# A nanobody meets a phosphate-dependent exonuclease

Our target was a phosphate-dependent exonuclease from Pseudomonadota. The site lay along a helix and the strands and loops beside it.

Here is the target: MRQSGRKSNQLRPISLELSPLIHAEGSCLIKIGNTHVMCSATCETTVPPFLRGQNRGWITAEYGMIPGSTSNRIKREVALGKQGGRTQEIQRLIGRVMRCVINLQKLGERQIIIDCDVINADGGTRTSAITGSYIALHLAIRLLMKKRILKVNTLISQIAAISCGIYR

And the starting nanobody: QVQLQESGGGLVQAGGSLRLSCAVSGISIIGLPLYWYRQAPGKQRELVAIILAANIKAYADSAKGRFTISRDNTKNTVYLQMDNLKPEDTAVYYCNAFDSSGDYWGQGTQVTVSS

Structure prediction before any mutation:
Amino acid sequence: MRQSGRKSNQLRPISLELSPLIHAEGSCLIKIGNTHVMCSATCETTVPPFLRGQNRGWITAEYGMIPGSTSNRIKREVALGKQGGRTQEIQRLIGRVMRCVINLQKLGERQIIIDCDVINADGGTRTSAITGSYIALHLAIRLLMKKRILKVNTLISQIAAISCGIYR
Amino acid sequence: QVQLQESGGGLVQAGGSLRLSCAVSGISIIGLPLYWYRQAPGKQRELVAIILAANIKAYADSAKGRFTISRDNTKNTVYLQMDNLKPEDTAVYYCNAFDSSGDYWGQGTQVTVSS
Repeated sequence: MRQSGRKSNQLRPISLELSPLIHAEGSCLIKIGNTHVMCSATCETTVPPFLRGQNRGWITAEYGMIPGSTSNRIKREVALGKQGGRTQEIQRLIGRVMRCVINLQKLGERQIIIDCDVINADGGTRTSAITGSYIALHLAIRLLMKKRILKVNTLISQIAAISCGIYR
Repeated sequence: QVQLQESGGGLVQAGGSLRLSCAVSGISIIGLPLYWYRQAPGKQRELVAIILAANIKAYADSAKGRFTISRDNTKNTVYLQMDNLKPEDTAVYYCNAFDSSGDYWGQGTQVTVSS
């Protein structure tokens, strides 16, 4: 339960820093209130084995929190040797939502890896990661089209993105 | 049939302000991601600002704190308020709408900032 008493839409200022990562095809640092999430989209020419030869793309996501992102330091899951169930649930959700907003056949035999890293956690990390991932994906698609790696826009309309839960 | 038409460019002294407008016809801007890009002579076109649904806004580092993107859905128009202009802001500014239906660009409006 949220302790603030603030209305969800009215009390959480939203800002973005575009392309903070120089190597990823798309990235943003999304800030919703005190919650800060670094989101990136990286394009690879390999697809999961089950998609090889099907002229169709894929999107996967990885999600994590840096140790200082919460009031009590959290240990990195790599150091623990496994991901927690909540981390797995969130990254599967991000992957599913991103696949909902892109035409995977128009993407071709390519995979986009979404990475989300929570810098500051103050509620709404799931929502922040989803919105930031969409922005990072959007920027990556534009770069791939500029480089003529993609011939057509693969993003689904923003009205359809709302139906997929990208915006509240 | 979709057309984007920029206006509001011109010559301005450093420290001054301009407000660019982009009138969109042939498609509703409601729910549509909208962008401002610019291209200085001899440079690649670069993203300046983005506005998404729910008025989520983002800016390139060069524009933060000086530029404000906004939209008026009733006029089907997107704006870029540019304050405290610098000579390095001199460029052709382009309005862009980009979604599954297409990648639509205006013809651009020249902004020239003299020192």

All structures and outcomes were computed, so every verdict on binding is a prediction, not a measurement. Numbering is sequential along each chain, with no antibody scheme. Each trial was compared with the best design so far, the parent sequence.

## CDR3 against the helix

We began with Phe98Asn and Gly102Ser. The binder's Phe98 had rested on target His138, Arg142, Met145 and Asn153, while Gly102 had no steady partner. The pair was predicted to bind worse. No reliable pose emerged, but a small amide probably could not replace that broad ring.

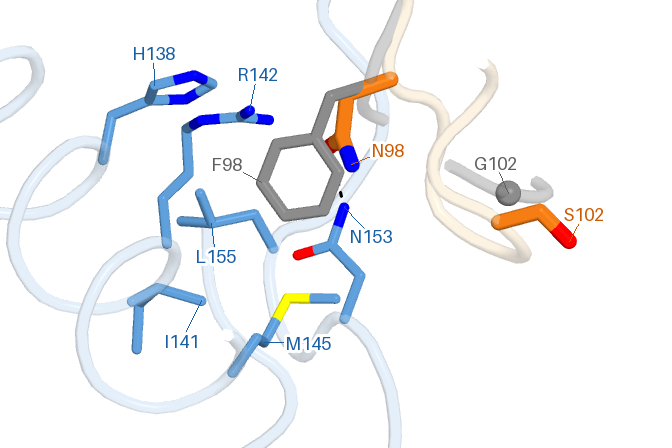
Phe98Asn and Gly102Ser near target His138, Arg142 and Met145, with old side chains gray, new ones orange and target residues blue. The close-ups each come from a single predicted structure, whose polar contacts are dashed; the text follows the consensus of the predictions, so the two can differ.

The next trial changed the same ring alone, with Phe98Asp. This was predicted to be damaging, again without a dependable pose. Aspartate could in principle pair with target Arg142, which suggested that packing mattered more here than charge.

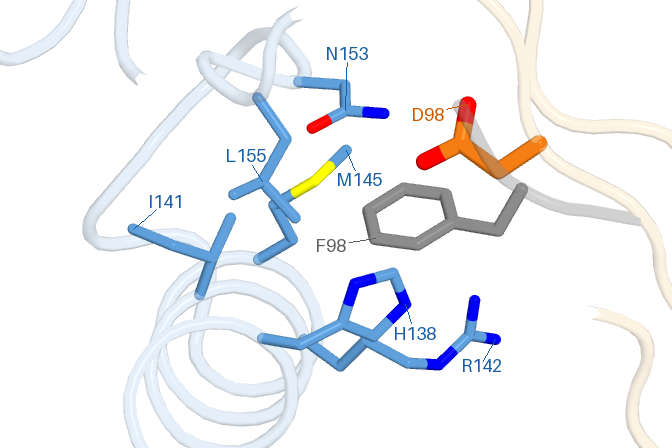
Phe98Asp, laid onto the parent pose, beside target His138, Arg142 and Met145.

## Across the binding loops

Then came Gly31Arg and Leu52Arg. In CDR1, Gly31 had grazed target Gln158 and Ile159, and in CDR2, Leu52 had leaned on target Ile135. Predicted binding worsened. The variant could not be placed with confidence, though a charge beside nonpolar Ile135 was a plausible cost.

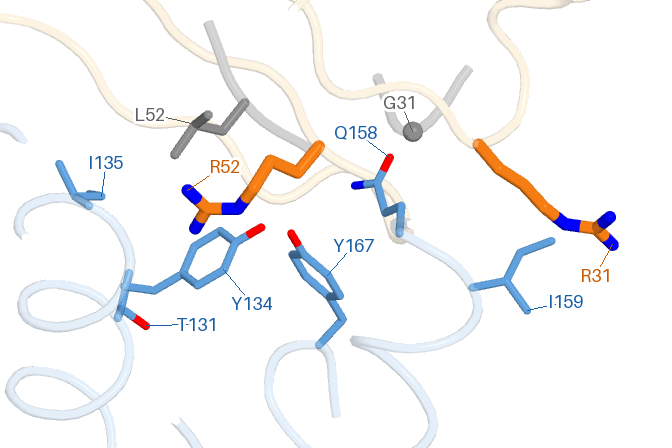
Leu52Arg and Gly31Arg near target Ile135, Gln158 and Ile159.

Ala58His and Ser100Ile changed a CDR2 alanine lying on target Leu16 and Leu18, and a CDR3 serine lying on target Ile156. Together they were predicted to be damaging. With the pose uncertain, crowding by either larger side chain remained a guess.

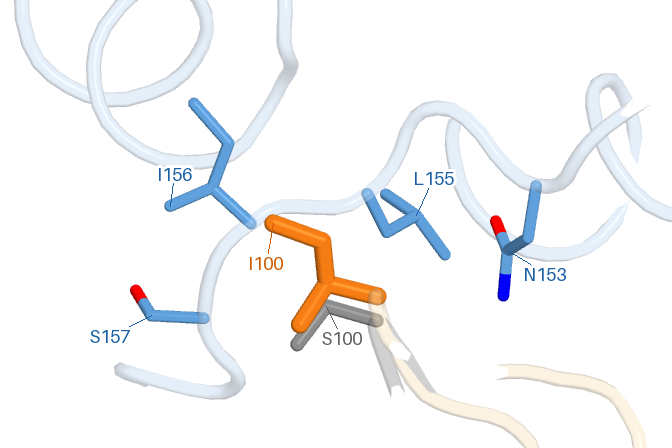
Ser100Ile beside target Asn153 and Ile156.

Tyr35Trp and Asn96Trp followed. The binder's Tyr35 had hydrogen-bonded to target His138 and pressed against it and Arg142, while its Asn96 had hydrogen-bonded to that arginine. This variant was predicted to bind worse and had no trustworthy pose. The bulky indoles may have disrupted those polar contacts.

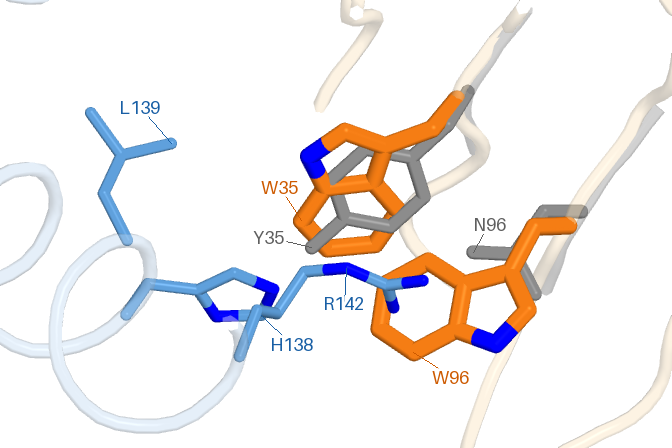
Tyr35Trp and Asn96Trp, laid onto the parent pose, near target His138 and Arg142.

## CDR1 beside target Gln158

Still on the starting sequence, we came to Gly31Trp and Pro33Thr. The glycine had only brushed target Gln158 and Ile159, and the proline had sat against His138 and Gln158. The pair was predicted to be advantageous, and both edits entered the parent sequence.

Trp31 now lay on target Ile159 and Ile162, while Thr33 kept the His138 contact and hydrogen-bonded to Gln158. Elsewhere, binder Ala54 reached target Tyr167, but Tyr35 lost its packing against His138, as did Ala53 against Gln158. Either the added nonpolar burial or the new hydrogen bond could have supplied the gain.

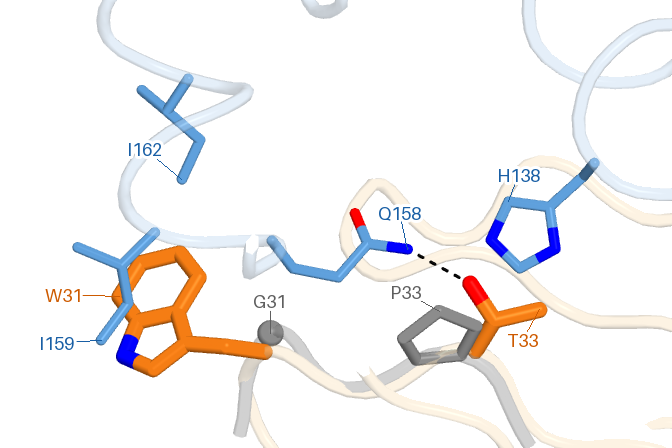
Pro33Thr and Gly31Trp with target His138, Gln158, Ile159 and Ile162.

Trp31Met and Leu32Phe then replaced that tryptophan on the isoleucines and a neighbor that skimmed target Gln158. The prediction was for worse binding. Met31 held target Ile159 but lost Ile162, and Phe32 still only skimmed Gln158. The slimmer methionine probably covered less of the patch.

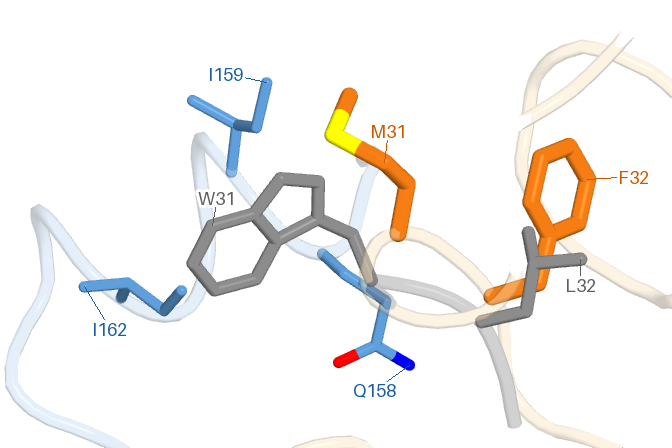
Trp31Met and Leu32Phe near target Gln158, Ile159 and Ile162.

## CDR2 between strand and helix

Tyr35His came with Ala58Thr. The tyrosine had bonded to target His138 and leaned on Arg142, and the alanine had touched Leu16 and Leu18. The variant was predicted to bind far worse. No convincing pose resulted, but histidine may have lacked tyrosine's reach, or branched threonine may have crowded the strand.

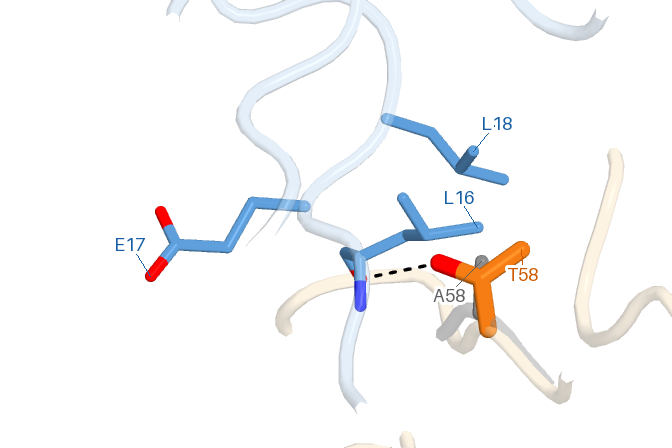
Ala58Thr beside target Leu16, Glu17 and Leu18.

Next were Ile50Thr and Ala53Ser, at residues that had met target Leu18 and Tyr167, respectively. These edits were predicted to be severely damaging. The new contacts were uncertain, though both edits brought hydroxyls to places where nonpolar contact may have been preferred.

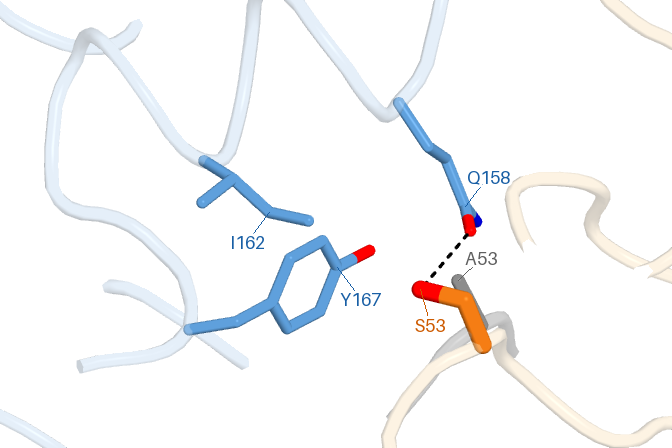
Ala53Ser near target Gln158, Ile162 and Tyr167.

Ile50Tyr changed only the isoleucine against target Leu18. Predicted binding was far worse, with no settled pose. Taken with the threonine trial, this hinted that the position suited a medium-sized, nonpolar side chain.

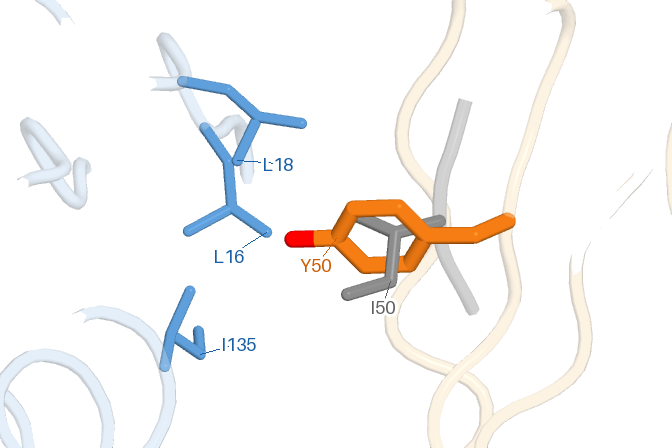
Ile50Tyr with target Leu16, Leu18 and Ile135.

Leu52Trp changed only a leucine that by then touched target Ile135 and Tyr167. It was predicted to bind far better and became the parent sequence.

Trp52 stretched across target Leu16, Ile135 and His138. The binder's Ala53 regained target Gln158, while Ile50 slipped off Leu18. The large, uncharged indole probably filled the space between strand and helix, a job for which the earlier arginine was poorly suited.

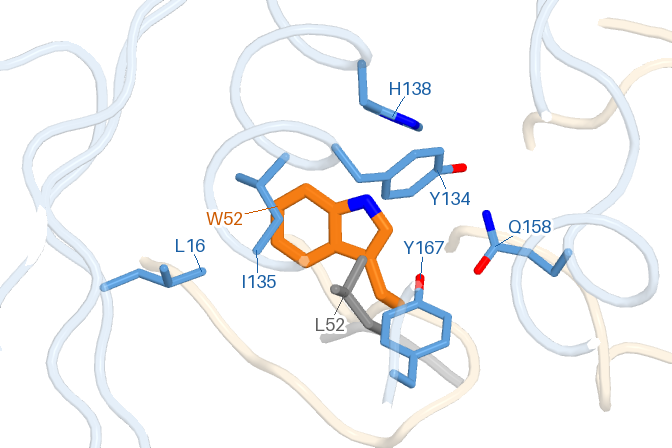
Leu52Trp among target Leu16, Ile135, His138 and Tyr167.

## CDR1 and CDR3 around the helix and loop

The next trial combined Trp31Thr and Asp99Leu. The tryptophan had covered target Ile159 and Ile162, and the aspartate had made a backbone hydrogen bond to Asn153. The combination was predicted to be damaging.

Thr31 touched target Gln158 instead of the isoleucines, Leu99 kept the backbone bond, and binder Ser100 lost target Ile156. Reduced packing seemed the likely cause, although neither edit was isolated.

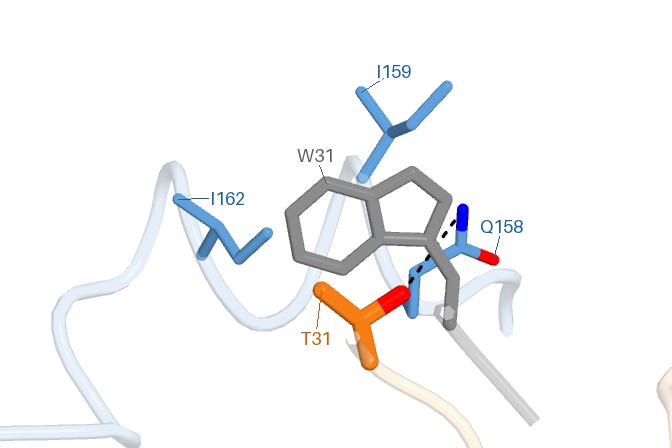
Trp31Thr beside target Gln158, Ile159 and Ile162.

Phe98Asp then returned on this newer parent sequence, where the ring still met target His138, Arg142, Met145 and Asn153. Once more, it was predicted to bind worse.

This time Asp98 formed a salt bridge with Arg142. Binder Trp52 also hydrogen-bonded to target His138, and Ile50 recovered Leu18. Apparently even those gains did not repay the loss of the ring's packing.

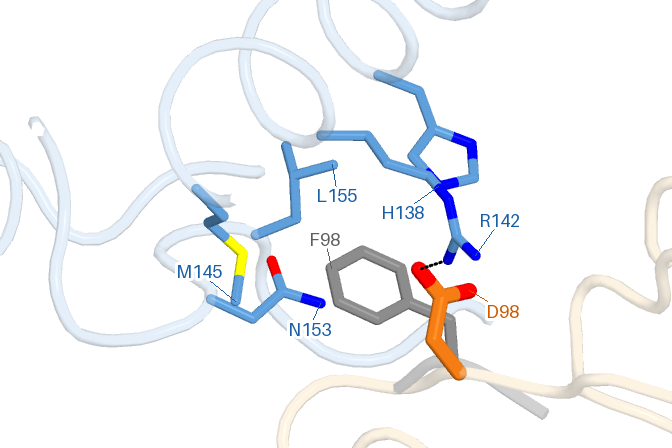
Phe98Asp with target His138, Arg142, Met145 and Asn153.

Tyr35Phe and Phe98Ile altered both aromatics facing target His138 and Arg142, including the tyrosine bonded to the histidine. The pair was predicted to be severely damaging.

The nanobody shifted. Phe35 lay against His138 without the hydrogen bond, and Ile98 made only glancing contacts. Binder Trp31, Thr33 and Trp52 lost target Ile162, His138 and Leu16, respectively. Thr33 settled against Gln158, and framework Tyr37 and Gln44 found hydrogen bonds to target His138 and Lys146. The hydroxyl at 35, the ring at 98, or both had probably kept the binder in register.

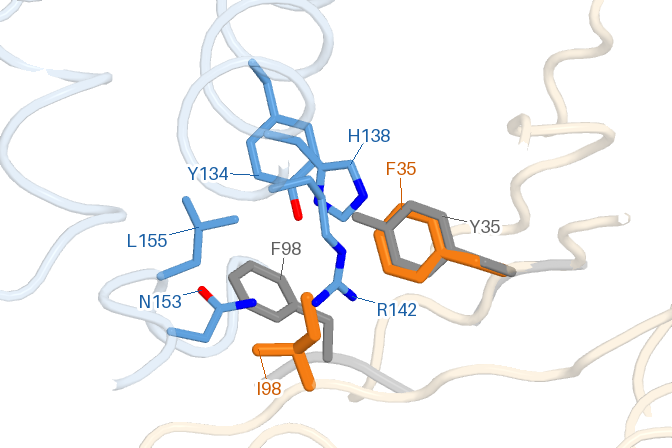
Phe98Ile and Tyr35Phe near target His138 and Arg142, with the parent binder laid onto the variant's pose.

## The edge of CDR1 and the leucine strand

Ile30Ser and Ala58Gly changed an isoleucine with no lasting target contact and the alanine against target Leu16 and Leu18. The pair was predicted to bind better, and both edits were kept.

Ser30 likewise had no steady partner, Gly58 only grazed the leucines, and binder Ile50 regained target Leu18. Removing a methyl may have let CDR2 settle, consistent with the setbacks involving larger residues at 58. The contacts did not clearly explain the gain, however, and Ser30 may have contributed.

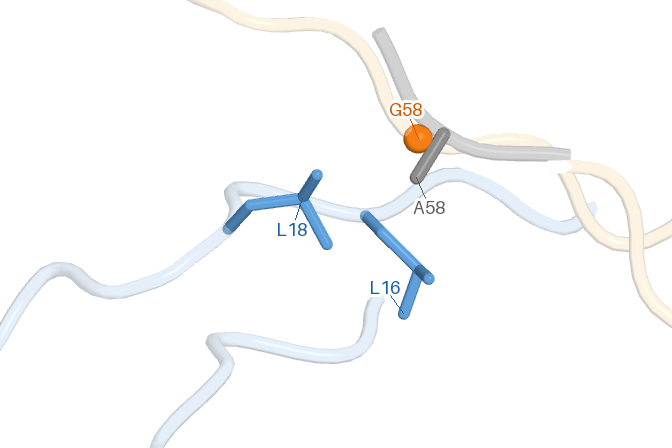
Ala58Gly beside target Leu16 and Leu18.

## The whole interface

That was the best design overall. It carried Ile30Ser, Gly31Trp, Pro33Thr, Leu52Trp and Ala58Gly, and was predicted to bind far better than the start, with a confidently modelled interface.

Here is its sequence: QVQLQESGGGLVQAGGSLRLSCAVSGISISWLTLYWYRQAPGKQRELVAIIWAANIKGYADSAKGRFTISRDNTKNTVYLQMDNLKPEDTAVYYCNAFDSSGDYWGQGTQVTVSS

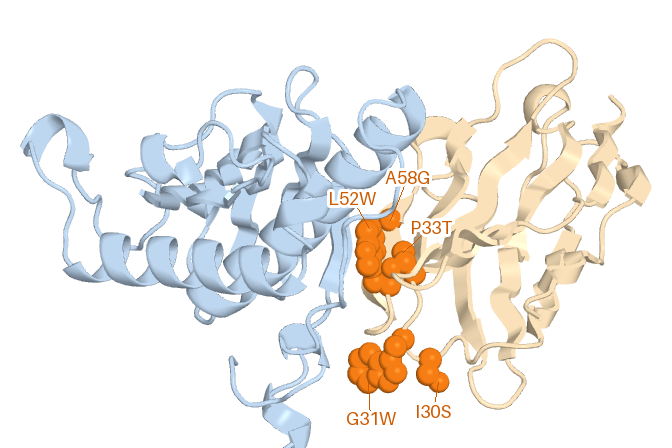
The final complex, with the target pale blue, the binder pale orange and side chains that differ from the start as orange spheres.

So what did this target want? The predictions most clearly favored aromatics at binder positions 52 and 98: tryptophan spanning target Leu16, Leu18, Ile135 and His138, and phenylalanine covering His138, Arg142, Met145 and Asn153. Around them, the favored design kept polar links from binder Thr33 to target Gln158, Tyr35 to His138, and Asn96 and Asp103 to Arg142.

The predictions also favored isoleucine at binder position 50 and, from paired edits only, a tiny residue at 58 and tryptophan at 31, although Trp31 was not among the final model's firm contacts. They argued against trading the ring at 98 for a smaller or charged group, or putting tyrosine at 50. More tentatively, they disfavored replacing Tyr35, placing a charge at 52, or adding bulk at 58.